Interviewer: The target is the ribonuclease VapC from Actinomycetes: MSSALLDTSALINAVDADAVEELPFDRLFISSLSYAELRLGLVTARDVRTLRQRSRRIESIERSFGRGLPFDDACALEYEQLVQLSVDHGLSARSHTVDRMIAAVAVAHEIPLVTSNGSDVRGLESVLDIVVL

The starting design is a 72-residue minibinder: RRYLLVMYVPAARFPRYFALLEDHAARRTARAGPGVRYVVRAEPDPDTGTVTLRLFRLRADDPDDDEAALAR

Backbone model:
């Protein structure tokens, strides 16, 4: 039984390309943080067409993935480690905050992270399997 | 675009992700009708320490779909 967590970038890319079924994992998860990022897009939509597009994308994601994995206290503990690793690799402690929180969800659940932006999670390879799309 | 999916995986973890993608391709092929199969190709990238995995759909009625040509 293989599982993976999609970050927001991989989620959008896989859904937009109609390629979720091409991913080879038995079970795919997303984080509640990704739903938060997607729902921000409903607030910032500047017209009805964009709002409808973004709403339809969220509905499709809900059908495919259901409930997002929560960012809880266990994730917060892992997040500290991930920020420390990022700083050790010369990255800012204050950059890519949501991406690192999502990576912490993957670490806490002991599953690989799937991302379209490998550079956003550079330095975390010692504690997390990272699969880039 | 010739492939359905590309994955860049750590070289140290390559056997796991290659096996996952090959099992997926085999299941897709078993479900596909006659004349369609799914194949996986792997290309190591020693400069980045990763392996590029690509999933292709090959149709027997498409002369551009030659498994040997995917080695390129």
């Amino acid at each position: 039984m293989s599982s993976a967590l999609l970050d927001t970038s991989a989620l959008i890319n896989a859904v937009d390309a109609d390629a979720v079924e091409e991913l080879p994992f038995d079970r795919l998860f997303i984080s509640s943080l990704s739903y938060a990022e997607l729902r921000l897009g409903l607030v910032t939509a500047r017209d009805v067409r964009t709002l409808r597009q973004r709403s339809r994308r969220i509905e499709s994601i809900e059908r495919s993935f259901g409930r997002g994995l929560p960012f809880d206290d266990a994730c917060a503990l892992e997040y500290e480690q991930l920020v420390q690793l990022s700083v050790d690799h010369g990255l800012s402690a204050r950059s890519h905050t949501v991406d690192r929180m999502i990576a912490a969800v993957a670490v806490a659940h002991e599953i690989p992270l799937v991302t379209s932006n490998g550079s956003d999670v550079r330095g975390l390879e010692s504690v997390l399997d990272i699969v880039v799309l | 675009r010739r492939y359905l999916l590309v994955m860049y995986v750590p070289a140290a973890r390559f056997p796991r992700y290659f096996a996952l993608l090959e099992d997926h391709a085999a299941r897709r092929t078993a479900r596909a009708g006659p004349g369609v199969r799914y194949v996986v190709r792997a290309e190591p990238d020693p400069d980045t320490g990763t392996v590029t995995l690509r999933l292709f759909r090959l149709r027997a009625d498409d002369p551009d779909d030659d498994e040997a040509a995917l080695a390129r």

Where do they meet?

Designer: The binder's first strand pairs with the target's C-terminal strand at V132. Its first helix covers target P24 and F25, with binder R13 and R28 forming salt bridges to target D129 and E22, respectively. All structures and binding effects here are computed predictions, not experimental measurements. Each design is compared with the template, the best one so far.

Interviewer: What does R28N do in the binder's helix?

Designer: Predicted affinity is about the same. The short, neutral asparagine loses the salt bridge to target E22, and the binder shifts, trading contacts along its strand. That bridge seems dispensable here. The template keeps R28.

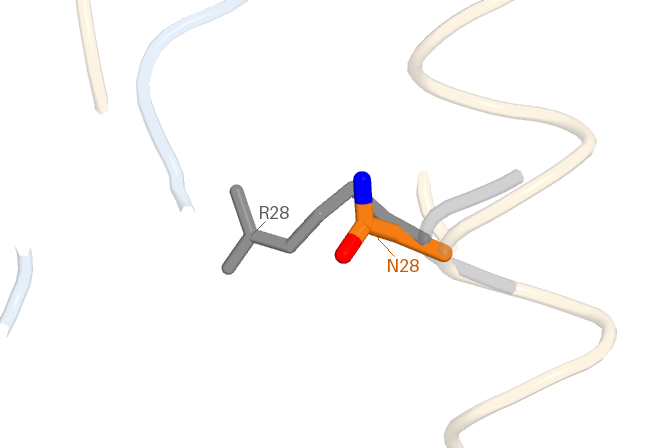
R28N, with the old binder overlaid on the new pose and no target residue close enough to draw; close-ups show old side chains in gray, new ones in orange and target residues in blue. Throughout, dashed lines are the polar contacts of just the one model drawn; a bond that most other predictions lack is treated as absent in the text.

Interviewer: And L4K, in the strand?

Designer: It is expected to enhance affinity, and becomes the template. Both leucine and lysine lie against target E22, so the contacts alone don't explain the gain. Plausibly, a positive side chain suits that acidic neighbor better than a hydrophobic one.

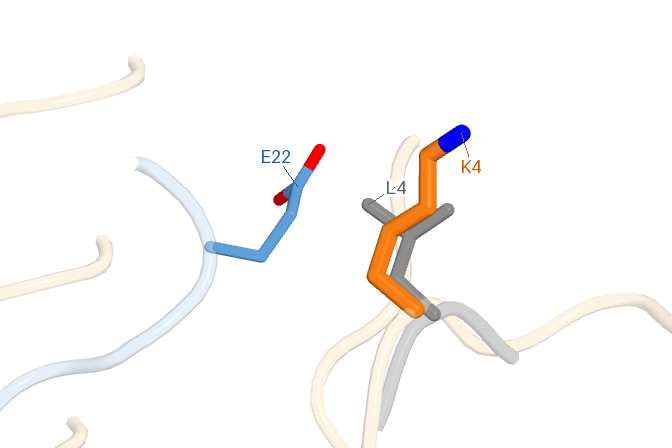
L4K beside target E22, with the old binder overlaid on the new pose.

Interviewer: How about P46E, in a loop?

Designer: That edit is computed to be unfavorable and is dropped. Neither residue makes lasting contact with the target, so the interface offers no explanation. Proline may help hold the loop's shape.

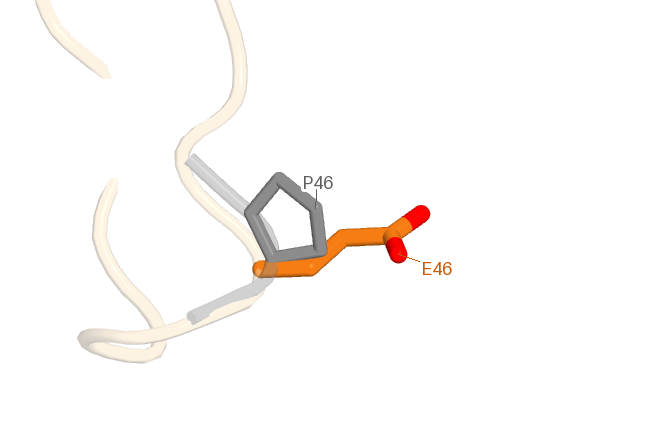
P46E, with the old binder overlaid and no target residue close enough to draw.

Interviewer: What about R28L with R31Q?

Designer: The pair is expected to hurt, so both arginines stay. In this template R28 hydrogen-bonds to the backbone of target E21 and forms a salt bridge with E22; leucine does neither. Position 31 is off the interface either way. Removing two positive charges near an acidic patch may matter, but R28N made little difference, so the lost bridge is an incomplete explanation.

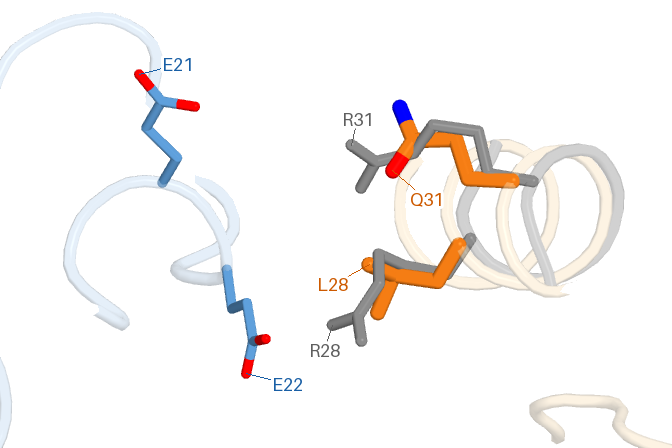
R28L and R31Q with target E21 and E22.

Interviewer: How do V6F and H24N fare together?

Designer: The design is computed to be neutral, and the template stands. Phenylalanine keeps valine's backbone hydrogen bond and packing with target V132. Asparagine retains histidine's bond to the target E22 backbone and its contact with P24, but loses E21 and L23. New contacts from binder R1 and L5 may compensate.

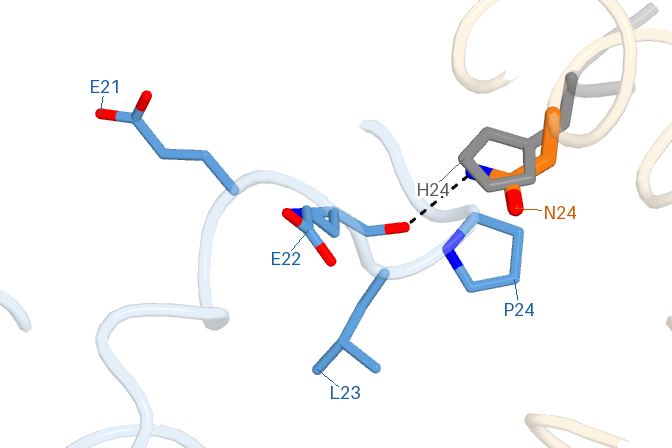
H24N with target E21, E22, L23 and P24.

Interviewer: And R1K with Y8E?

Designer: Little change in affinity is expected, and neither is kept. Binder R1 only grazes the target's C-terminus, and lysine has no stable contact. Y8 rests on target I130 and V132, bonding to the I130 backbone; glutamate touches V132 and bonds to that backbone instead. Strand pairing survives, which may be why the ring can go.

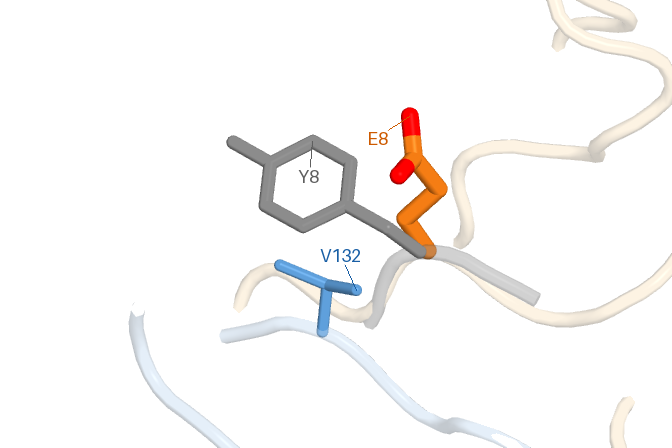
Y8E beside target V132, with the old binder overlaid.

Interviewer: What happens with P10R, in the strand?

Designer: This is computed to be favorable and joins K4 in the template. Proline scarcely reaches target D129. Arginine lies along target S126, V127 and L128, hydrogen-bonds to the V127 backbone and forms a salt bridge with D129. Its own backbone also bonds to D129, and unlike proline it has an amide hydrogen to donate. Reach, charge and backbone chemistry probably all suit this loop.

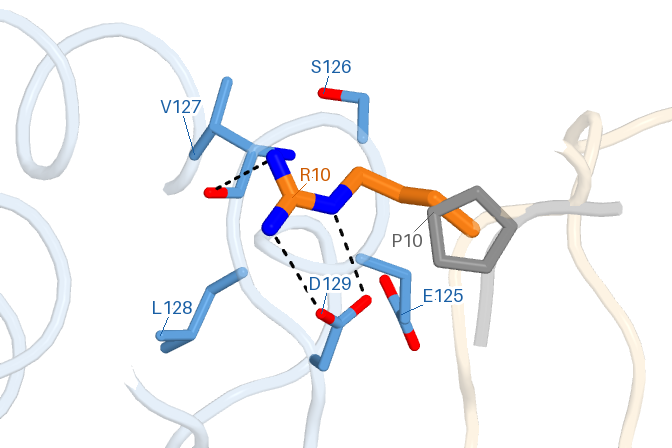
P10R with target residues E125 through D129.

Interviewer: What about V6A with R10P?

Designer: Together they are expected to reduce affinity, and are discarded. Proline gives up arginine's network on the target loop and only brushes I130. Alanine loses valine's backbone bond and packing with target V132, and the pose shifts, moving binder Y8's backbone bond from I130 to V132. Undoing P10R is the likely cause, though the edits aren't separated.

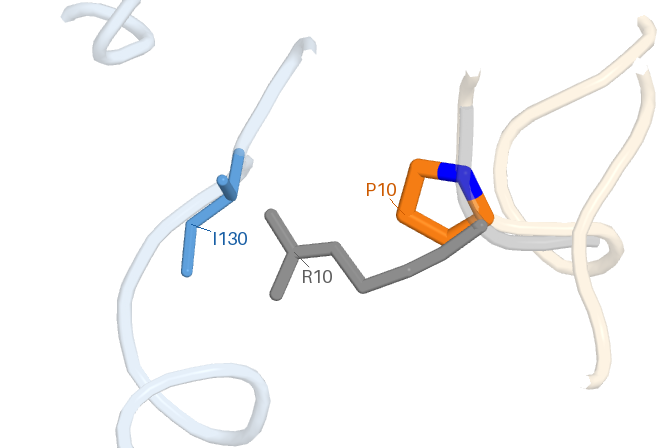
R10P beside target I130, with the old binder overlaid.

Interviewer: And R1K alone?

Designer: It is expected neither to help nor to hurt, so R1 stays. Arginine skims target V132 and L133, lysine just L133, and the charge is conserved.

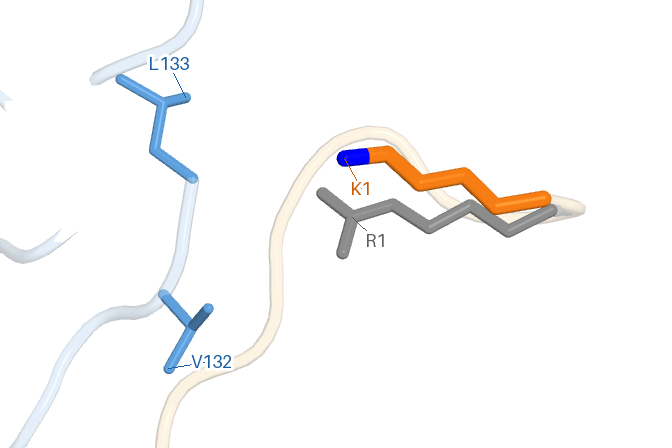
R1K with target V132 and L133.

Interviewer: What does L20M do in the helix?

Designer: Computed affinity holds about level, and leucine remains. Methionine loses contact with target S2 but still covers P24 and F25. Either hydrophobic side chain seems to suit that nonpolar patch.

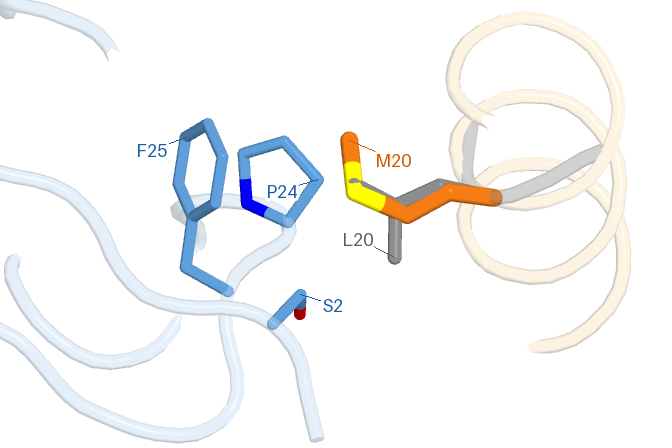
L20M with target S2, P24 and F25.

Interviewer: How about V9Y, in the strand?

Designer: It is expected to reduce affinity sharply and is dropped. Valine sits against target D129, whereas with tyrosine no reliable bound arrangement emerges. There are no trustworthy new contacts to read, but the large ring may crowd the interface or the binder's own core.

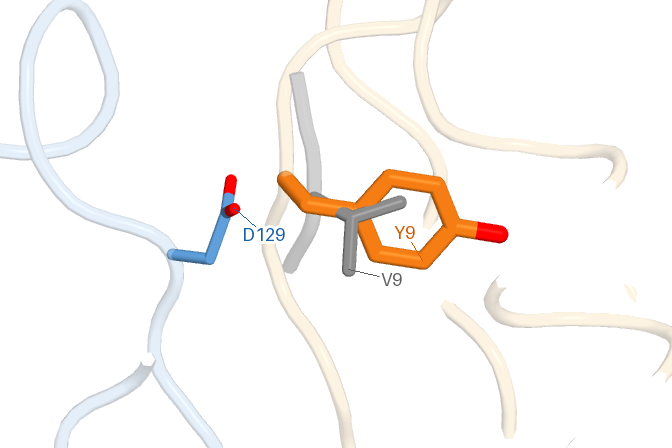
V9Y with target D129.

Interviewer: And R31A, in the helix?

Designer: The effect is computed to be negligible, leaving the template unchanged. Neither side chain holds on to the target, so this arginine appears to contribute little by itself.

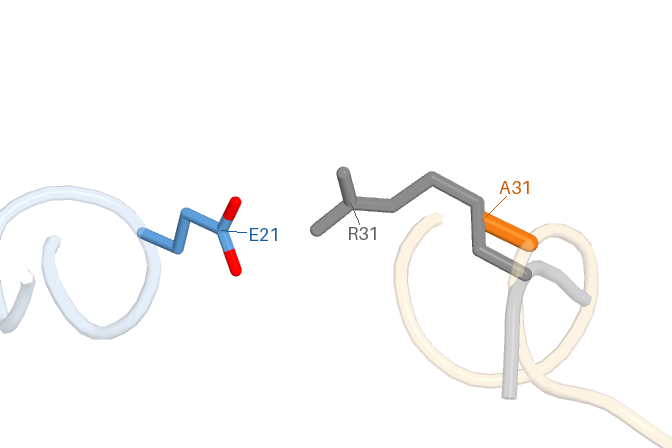
R31A with target E21.

Interviewer: What comes of Y8W?

Designer: Affinity is expected to stay much the same, and tyrosine is retained. Tryptophan preserves the backbone bond to target I130 and the packing on I130 and V132, while also reaching G118, R122 and E125. Binder V6 loses its packing on V132, however. Touching more of the target needn't improve a design.

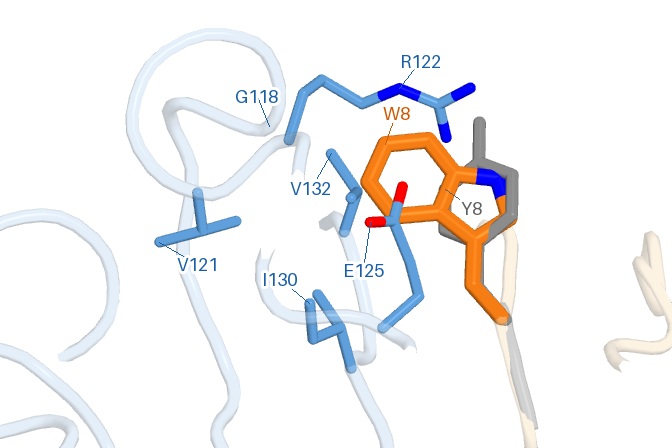
Y8W with target G118, V121, R122, E125, I130 and V132.

Interviewer: What about R16M and Y17M in the helix?

Designer: The pair is computed to be neutral and isn't carried forward. R16's faint contact with target M1 disappears. At 17, methionine loses tyrosine's hydrogen bond and packing with target D129, keeps P112 and adds F25. Nonpolar contact may offset the lost polar one.

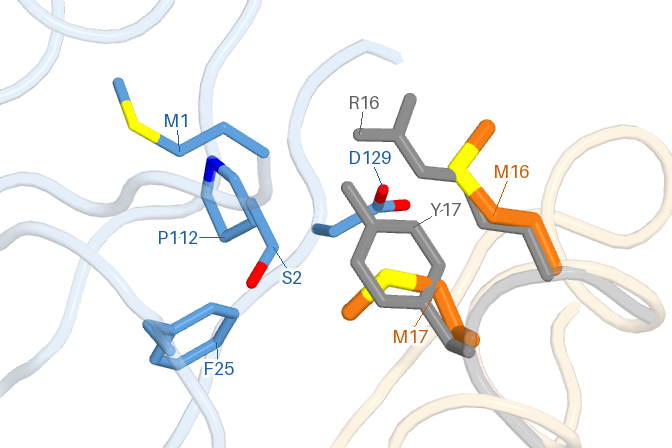
R16M and Y17M with target M1, S2, F25, P112 and D129.

Interviewer: And V6A with R13H?

Designer: This combination is expected to help, and both edits enter the template. Alanine gives up valine's packing on target V132 but keeps the backbone bond. In the helix, histidine replaces arginine's salt bridge to target D129 with a hydrogen bond and packing. With binder R10 already pairing with that charge, a compact polar neighbor may fit better. Binder H24 and R28 also gain bonds to the target E21 backbone. Neither edit can be credited alone.

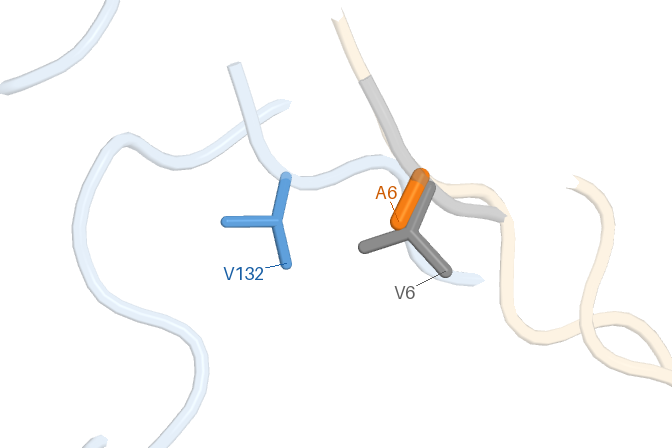
V6A beside target V132.

Interviewer: How does Y8W fare on this template?

Designer: Again, no real change in affinity is expected, so Y8 stays. Tryptophan keeps tyrosine's contacts and adds target G118, R122 and E125. Meanwhile binder K4 loses its packing on target E22, and H24 and R28 their bonds to E21, perhaps cancelling any gain.

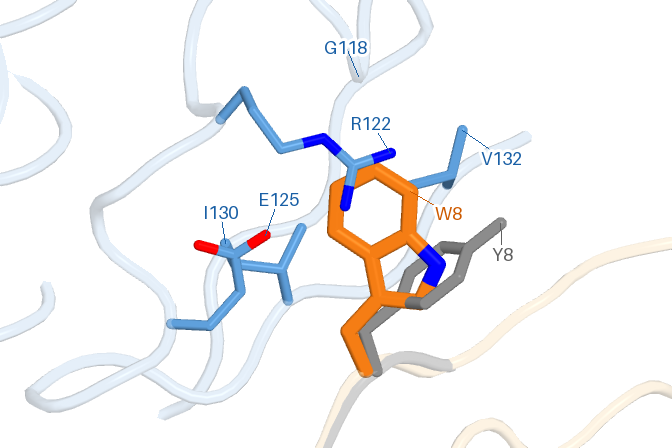
Y8W with target G118, R122, E125, I130 and V132.

Interviewer: What about L5I with A6W, in the strand?

Designer: They are computed to be unfavorable, and neither is adopted. Isoleucine touches target P24 where leucine touched E22. Tryptophan keeps alanine's backbone bond to target V132 but adds no packing. Binder K4 loses target E22, and H24 and R28 lose their bonds to E21. The altered strand may unsettle that end of the interface, but either edit could be responsible.

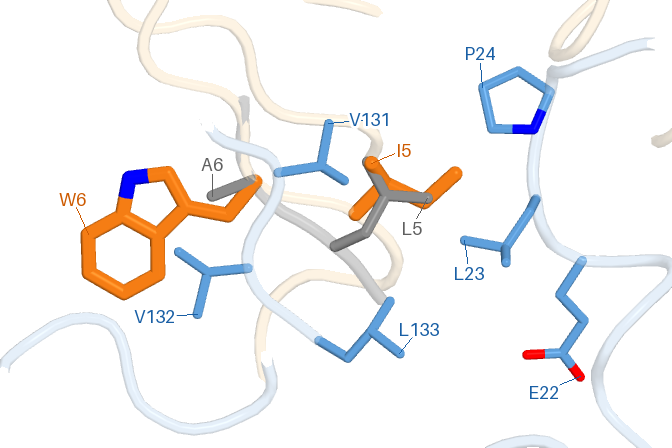
L5I and A6W with target E22, L23, P24, V131, V132 and L133.

Interviewer: Which design comes out best overall?

Designer: The one carrying L4K, V6A, P10R and R13H, which is expected to enhance affinity greatly over the start and has a confidently predicted interface: RRYKLAMYVRAAHFPRYFALLEDHAARRTARAGPGVRYVVRAEPDPDTGTVTLRLFRLRADDPDDDEAALAR

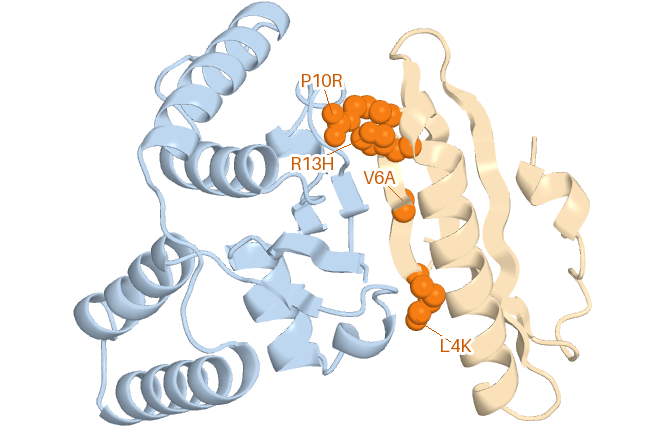
The whole final complex, with the target pale blue, the binder pale orange and side chains that differ from the start as orange spheres.

Interviewer: So what does this target want from a binder?

Designer: The predictions favor a strand whose backbone pairs with target V132 and I130 through binder positions 6 and 8, where side chains have some freedom. They favor positive charge on either side: lysine at 4 for target E22, and arginine at 10 for D129 and its loop. Binder H13, favored together with A6, joins Y17 in hydrogen-bonding to D129.

Hydrophobic binder residues cover the nonpolar surface, with M7 on target V131, leucine or methionine at 20 on P24 and F25, and L21 on P24. Binder H24 and R28 supply polar contacts to target E21 and E22, though each tolerates asparagine in the designs tried.

The predictions argue most strongly against tyrosine at binder position 9, where the compact valine fits. They also disfavor proline at 10, glutamate at 46, R28L with R31Q, and L5I with A6W, and they offer no reward for extra bulk at 8.